# A nanobody on the helices of tubulin-specific chaperone A

A glutamate stood beside a strip of leucines and isoleucines on the target, tubulin-specific chaperone A of *Schizosaccharomyces pombe*. Two loops of the starting nanobody, CDR2 and CDR3, each made a hydrogen bond to it. Nothing here was measured; every structure and outcome was computed.

Target: MSNTVRSLVIKTNVVKRIIKDVELAHIDINEAEKRVQSKIDNGEDSAEIEHQKFVLKKHLEALPDALVRLRNATNDLESISSDSAYEGTPELEQANEYLEKAKEVIEKEQTNFPTNGYH

Starting nanobody, numbered sequentially along its chain: QVQLQESGGGLVQAGGSLRLSCTTSGFLSGSKAMSWFRQAPGEEREFVGAITISVGVTYYADSVKGRFTISRDNAKNTFYLQMNSLKTEDTAVYYCAASRSYVPLEEAVDYWGQGTQVTVSS

Predicted structure:
Amino acid sequence: MSNTVRSLVIKTNVVKRIIKDVELAHIDINEAEKRVQSKIDNGEDSAEIEHQKFVLKKHLEALPDALVRLRNATNDLESISSDSAYEGTPELEQANEYLEKAKEVIEKEQTNFPTNGYH
Amino acid sequence: QVQLQESGGGLVQAGGSLRLSCTTSGFLSGSKAMSWFRQAPGEEREFVGAITISVGVTYYADSVKGRFTISRDNAKNTFYLQMNSLKTEDTAVYYCAASRSYVPLEEAVDYWGQGTQVTVSS
């Protein structure tokens, strides 16, 4: 019983951390994109503009990894959360809270989320 | 309604080059990225590369880095995929796509083109 609940807590915390990573990645992308645009608009040196484009590129490349990790961690947590042994526990309540938050984060990444899980 | 139309597909020998075009009609209001995906027979559609609409930053799947280059011509509402050093593994239907997200996943795409076949022969 105690080890089972511990696994639920651990997987919940993994999801929680990755949600934060995705949020930070979006902030970094948005700030970097604004900085590139501002420097273009101000006619700054081309080498400086290319450097800032490289920074933006690195942030863009980090987002897909974080989202794959979030999807995998969310699926993992959802899988173990269905066990009736957890019913009524505060650990399951927290797990469900972060499952819902993770699904909202994933949905914001998609404009037309496909309903056709592969048939 | 946004329409995306690919062109430039065809048959090319391994080691060769090919340039695909994607022409947009309608306004891409709200779109953040234009991207290329490809699908080989019996496989899922996979991300190839993208360009951000606002500042033109390009990013690519590892399998094509160094061989493929995305560019755009805003005056013609067209963006391009230059494919060099082609391999038989690059054989696929190539799709132009637009999305309101920078995420290189097909689930994040708002608009798809009809696709153009690229066949790389040995």

## The loops around the target's Glu33

The first step combined R100T, S101K and Y102R in CDR3. Arg100 had no steady partner, Ser101 hydrogen-bonded to the backbone of target Glu109, and Tyr102 lay against target Ile29 and Leu60 while bonding to Glu33. The predicted result was essentially unchanged binding, so the incumbent stayed. Arg102 formed a salt bridge with target Glu33 and Lys101 reached target Lys108 and Asn112, but the pose shifted and contacts elsewhere lapsed, perhaps cancelling the gains.

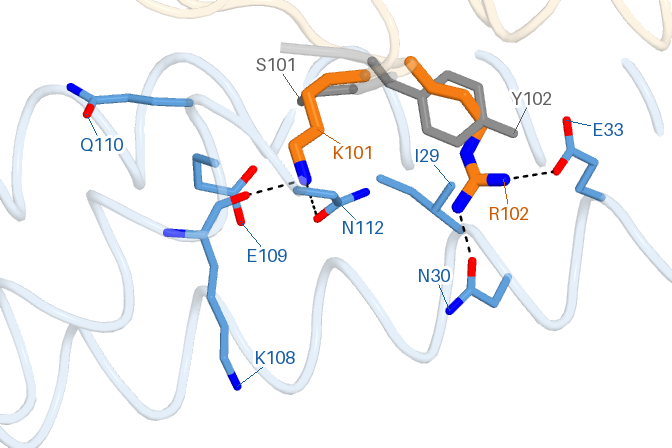
Y102R and S101K near target Glu33 and Glu109, with old side chains gray, new ones orange and target residues blue. Each close-up shows one of several predicted models, with close polar atoms joined by dashes; a bond that most other predictions lack is treated as absent in the text.

The binder was next altered by I53L, V55T and E107Y. In CDR2, Ile53 had no lasting contact and Val55 rested on target Val36 and Gln37; in CDR3, Glu107 touched target Gln110. The modelled grip loosened. Thr55 hydrogen-bonded to target Glu33 and Lys53, and Tyr107 added target Glu109, so the new contacts did not explain the loss.

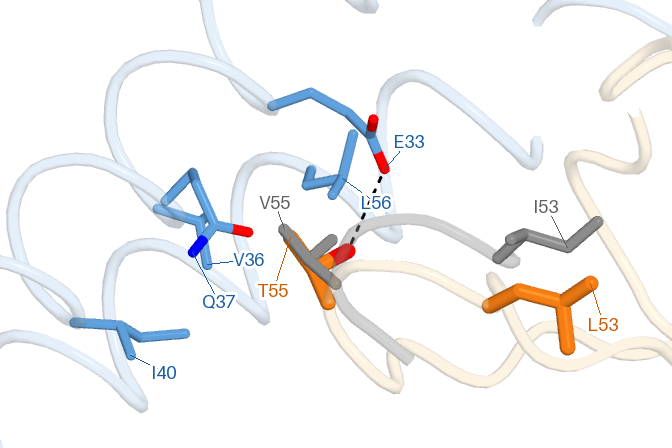
V55T and I53L beside target Glu33, Val36 and Gln37.

S54K with V103L replaced a CDR2 serine bonded to target Glu33 and a CDR3 valine touching target Leu67 and Glu109. Predicted binding was judged better, and the variant became the incumbent. Lys54 lay along target Glu33 and Gln37, while Leu103 kept the valine's partners and added target His26 and Leu63. Longer side chains probably covered more surface, though neither mutation was tested alone.

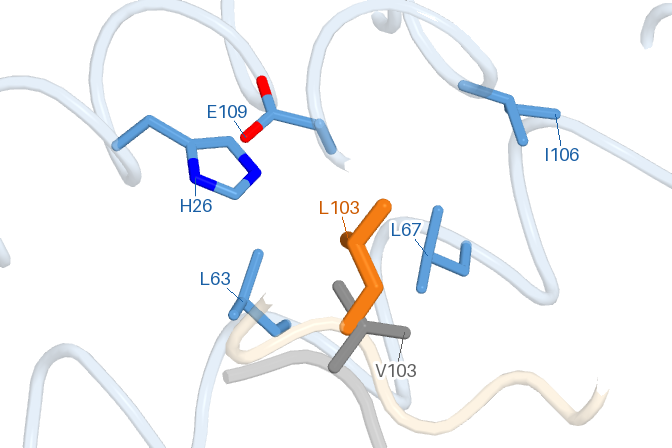
V103L among target His26, Leu63, Leu67 and Glu109.

## CDR3 beside the target's Pro64 and Leu67

Then came S29G, L105I and E107G. Ser29 in CDR1 had no steady partner, Leu105 touched target Leu67, and Glu107 touched target Gln110. The trio amounted to a predicted upgrade and was kept. Ile105 met target Ile106 and Lys108 as well as Leu67, whereas Gly107 only grazed the target and Gly29 stayed free. The branched isoleucine may have fitted better, but this step could not apportion credit.

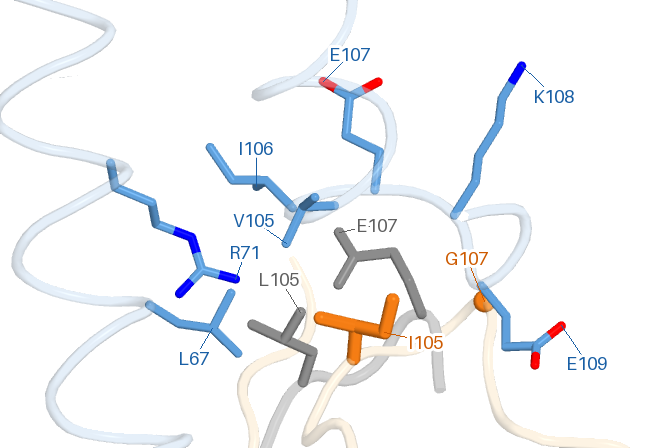
L105I and E107G near target Leu67, Ile106 and Lys108.

E106P replaced a binder glutamate with no stable contact. The computed result was about the same binding, and the mutation was dropped. Pro106 found no partner either, suggesting that this position contributed little in that pose.

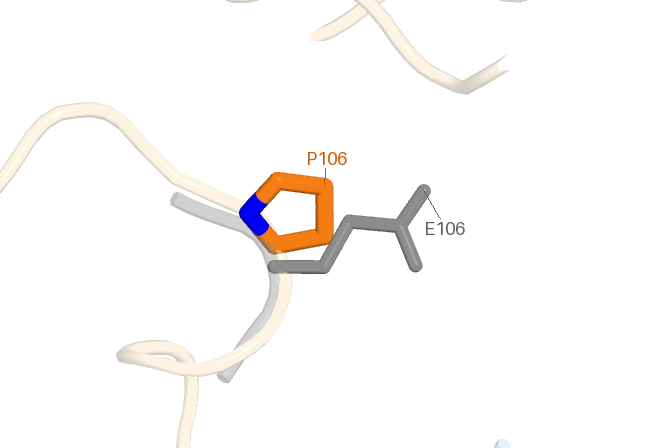
E106P, with no target residue near enough to draw.

The binder was then altered by P104Y, at a proline seated on target Leu63, Pro64 and Leu67. Its predicted grip loosened greatly. No reliable pose emerged; presumably tyrosine was too bulky for the seat, or the loop needed proline's constraint.

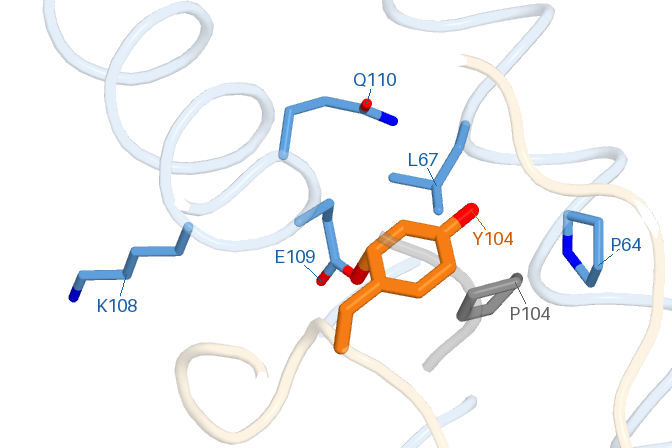
P104Y near target Pro64 and Leu67, with the old binder laid onto the new pose.

## The CDR2 tip and the CDR3 flank

V55D changed a CDR2 valine that by now touched only target Val36. Against the incumbent, its computed binding was judged better, and it was adopted. Asp55 made a backbone hydrogen bond with target Lys53, and the neighbouring Lys54 gained a hydrogen bond to target Gln37. These may have outweighed the repulsion expected from placing an acid near target Glu33.

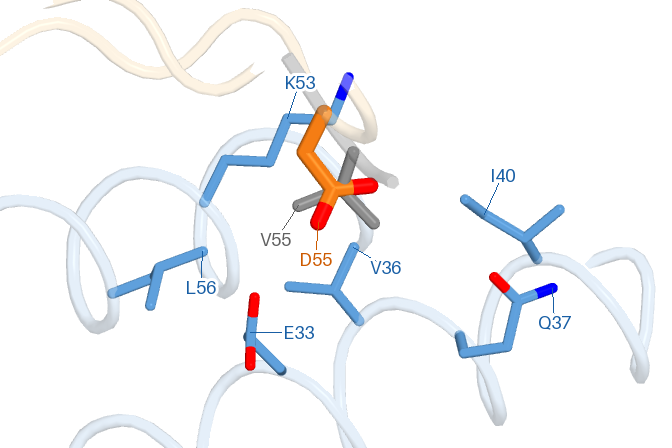
V55D among target Glu33, Val36, Gln37 and Lys53.

K54N, D55T and I105L changed both of those bonded CDR2 residues, along with the isoleucine on target Leu67, Ile106 and Lys108. Together they were a large predicted downgrade. Thr55 hydrogen-bonded to target Glu33, but Asn54 scarcely reached the helix and Leu105 lost target Lys108. Either loop could have been responsible.

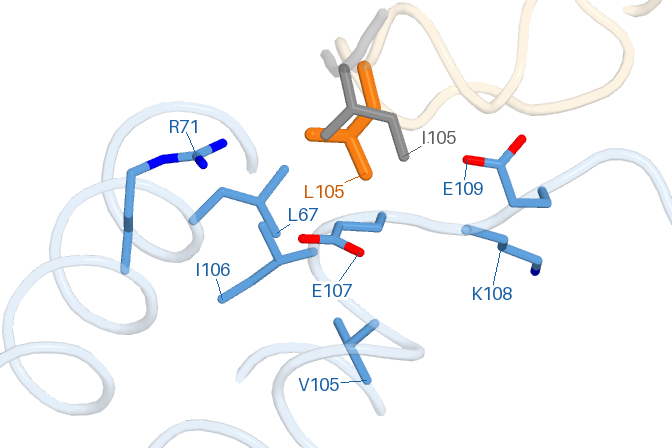
I105L, one of the three mutations, near target Leu67, Ile106 and Lys108.

I105L was then made alone, starting from the same contacts. The predicted result was a severe loss of binding. Leu105 kept target Leu67 but exchanged Ile106 and Lys108 for Glu109. Since the two side chains are isomers, shape probably mattered: isoleucine branches nearer the backbone. This mutation could by itself have accounted for the preceding loss.

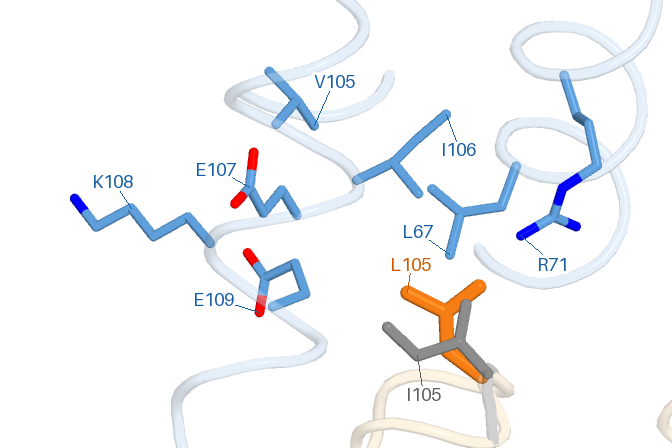
I105L alone, beside target Leu67, Ile106 and Glu109.

The binder was altered next by I53L, I105M and E106D; of the old residues, only Ile105 steadily held the target, at that same patch. The modelled grip loosened sharply. Met105 settled on target Leu67 and Glu109, as leucine had, while Asp106 merely brushed the surface and Leu53 stayed free. That fitted a preference for isoleucine, although methionine was not isolated.

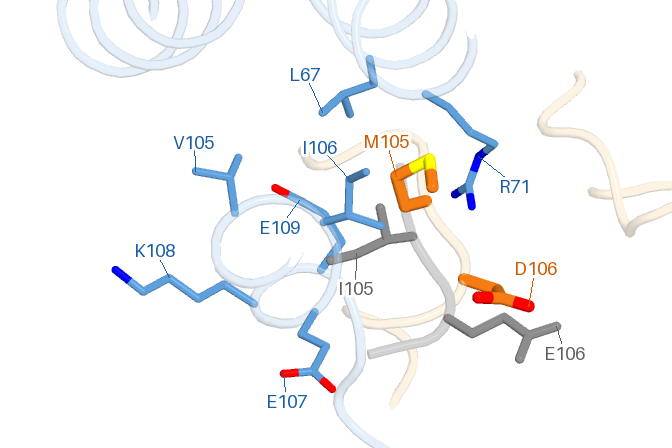
I105M and E106D near target Leu67, Lys108 and Glu109.

## From the target's Leu60 to its tail

Y102V removed the CDR3 ring that lay on target Ile29, Glu33 and Leu60 and hydrogen-bonded to the glutamate. Predicted binding was judged better, making this the incumbent. Val102 retained target Glu33 and Leu60, and the pose shifted: binder Lys32 formed a salt bridge with target Glu33, and binder Tyr60 gained a backbone hydrogen bond with target Glu61. The smaller side chain may have let the nanobody reseat itself.

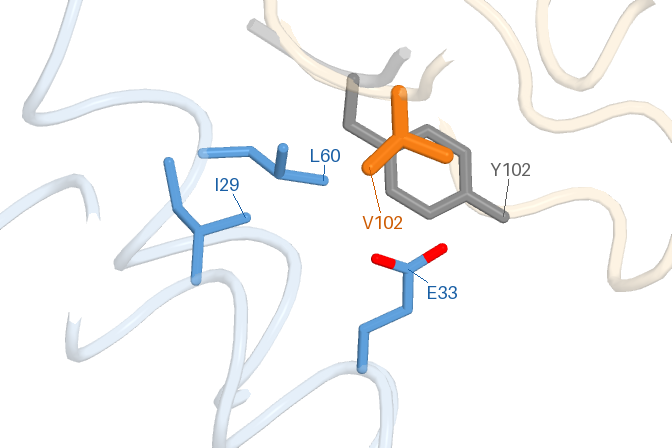
Y102V by target Ile29, Glu33 and Leu60, with the old binder laid onto the new pose.

I105L returned in this new pose, where Ile105 touched target Leu63 and Glu109. It proved a predicted downgrade. Leu105 kept both partners and added target Phe113, but binder Lys32 lost its salt bridge and binder Arg100 its bond to target Asn112. The change in branching seemed to disturb contacts well beyond its own.

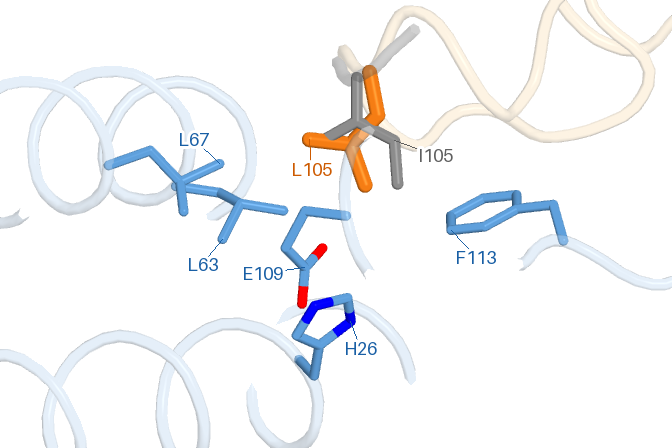
I105L among target Leu63, Glu109 and Phe113.

K32R, K54S and V102Y replaced the lysine paired with target Glu33, the lysine bonded to target Gln37, and the valine on target Glu33 and Leu60. The computed result was a large loss of binding, with no trustworthy pose to inspect. Ser54 and Tyr102 had both served in earlier incumbents, so Arg32 or the combination may have been the difficulty.

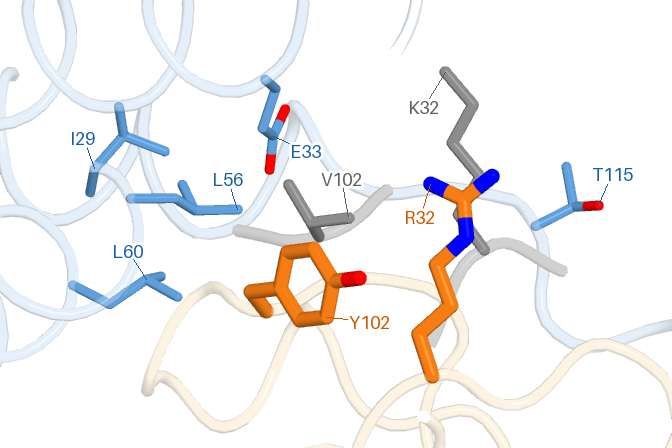
V102Y and K32R near target Ile29, Glu33 and Leu60.

CDR3 was then altered by L103N and V109Q. Leu103 had rested on target His26 and Ile29, and Val109 had made a backbone hydrogen bond with target Asn112. The predicted grip became far looser, and the binder could not be placed with confidence. An amide would probably replace leucine's hydrophobic surface poorly, though Gln109 may have contributed.

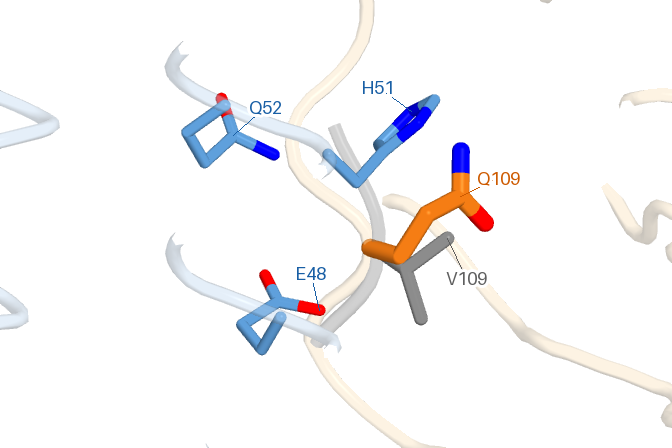
V109Q near target Glu48, His51 and Gln52, with the old binder laid onto the new pose.

P104S replaced the proline now nestled against target Leu60, Leu63 and Pro64. Its modelled binding was judged far worse, and the pose was again uncertain. With small serine and large tyrosine both failing, proline's compact ring and restricted backbone looked more important than size alone.

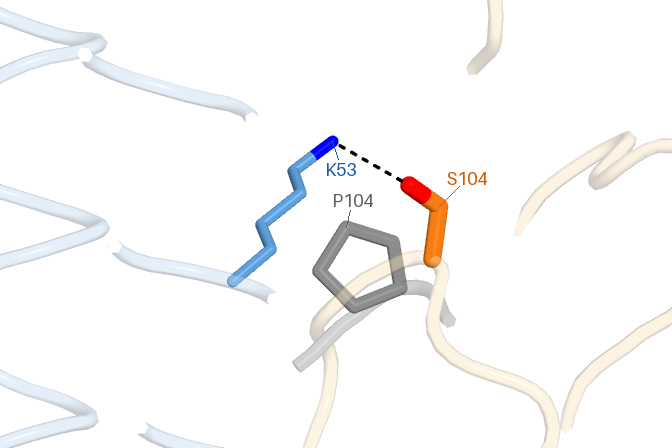
P104S near target Lys53, with the old binder laid onto the new pose.

R100H and L103W changed the arginine bonded to target Asn112 and the leucine on target His26 and Ile29. The pair amounted to a predicted downgrade. His100 bonded to the backbone of target Phe113, and Trp103 spread onto target Asn30, Leu63 and Phe113 while bonding to Glu33. Binder Lys32 and Lys54 lost their salt bridge and hydrogen bond, however, so the broader footprint may have displaced more useful contacts.

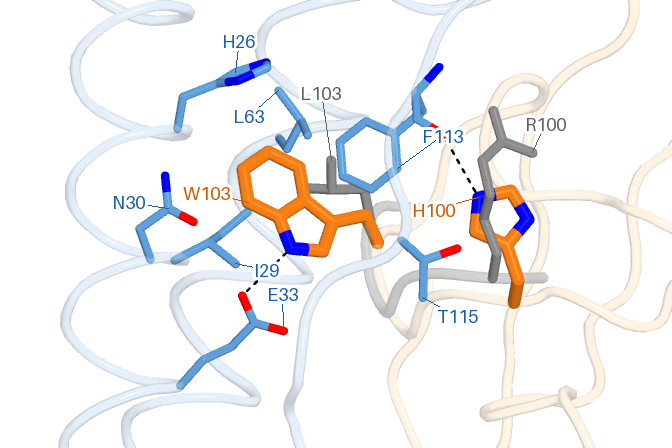
L103W and R100H among target His26, Ile29, Glu33 and Phe113.

## The whole interface

The best design carried S29G, S54K, V55D, Y102V, V103L, L105I and E107G. It was predicted to bind far better than the start, through a confidently modelled interface.

Its sequence: QVQLQESGGGLVQAGGSLRLSCTTSGFLGGSKAMSWFRQAPGEEREFVGAITIKDGVTYYADSVKGRFTISRDNAKNTFYLQMNSLKTEDTAVYYCAASRSVLPIEGAVDYWGQGTQVTVSS

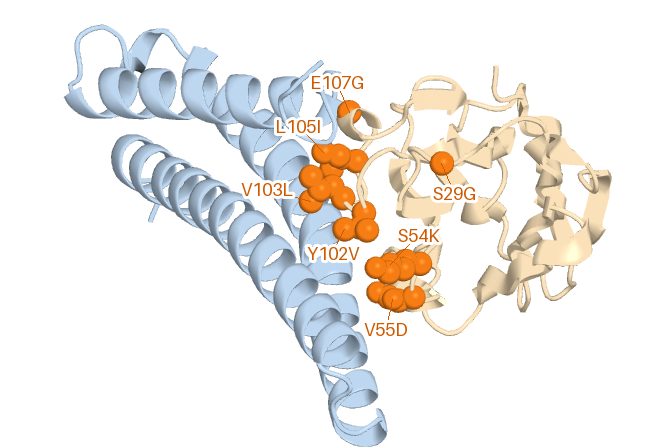
The final complex, with the target pale blue, the binder pale orange and side chains that differ from the start as orange spheres.

The predictions favored a compact hydrophobic run in CDR3: Val102 on target Glu33 and Leu60, Leu103 on target His26 and Ile29, Pro104 on target Leu60, Leu63 and Pro64, and Ile105 on target Leu63 and Glu109. Single mutations supported the valine, proline and isoleucine; the evidence for the leucine came only from combinations.

Around that run, the favored design placed a positive Lys32 against target Glu33, a hydrogen-bonding Lys54 at target Gln37, and a short, acidic Asp55 beside target Lys53, while framework Lys65 paired with target Glu61. The predictions argued against replacing Pro104 or exchanging Ile105 even for leucine and, less directly, against an amide or a bulky ring at binder position 103. Additional contacts alone did not ensure better predicted binding.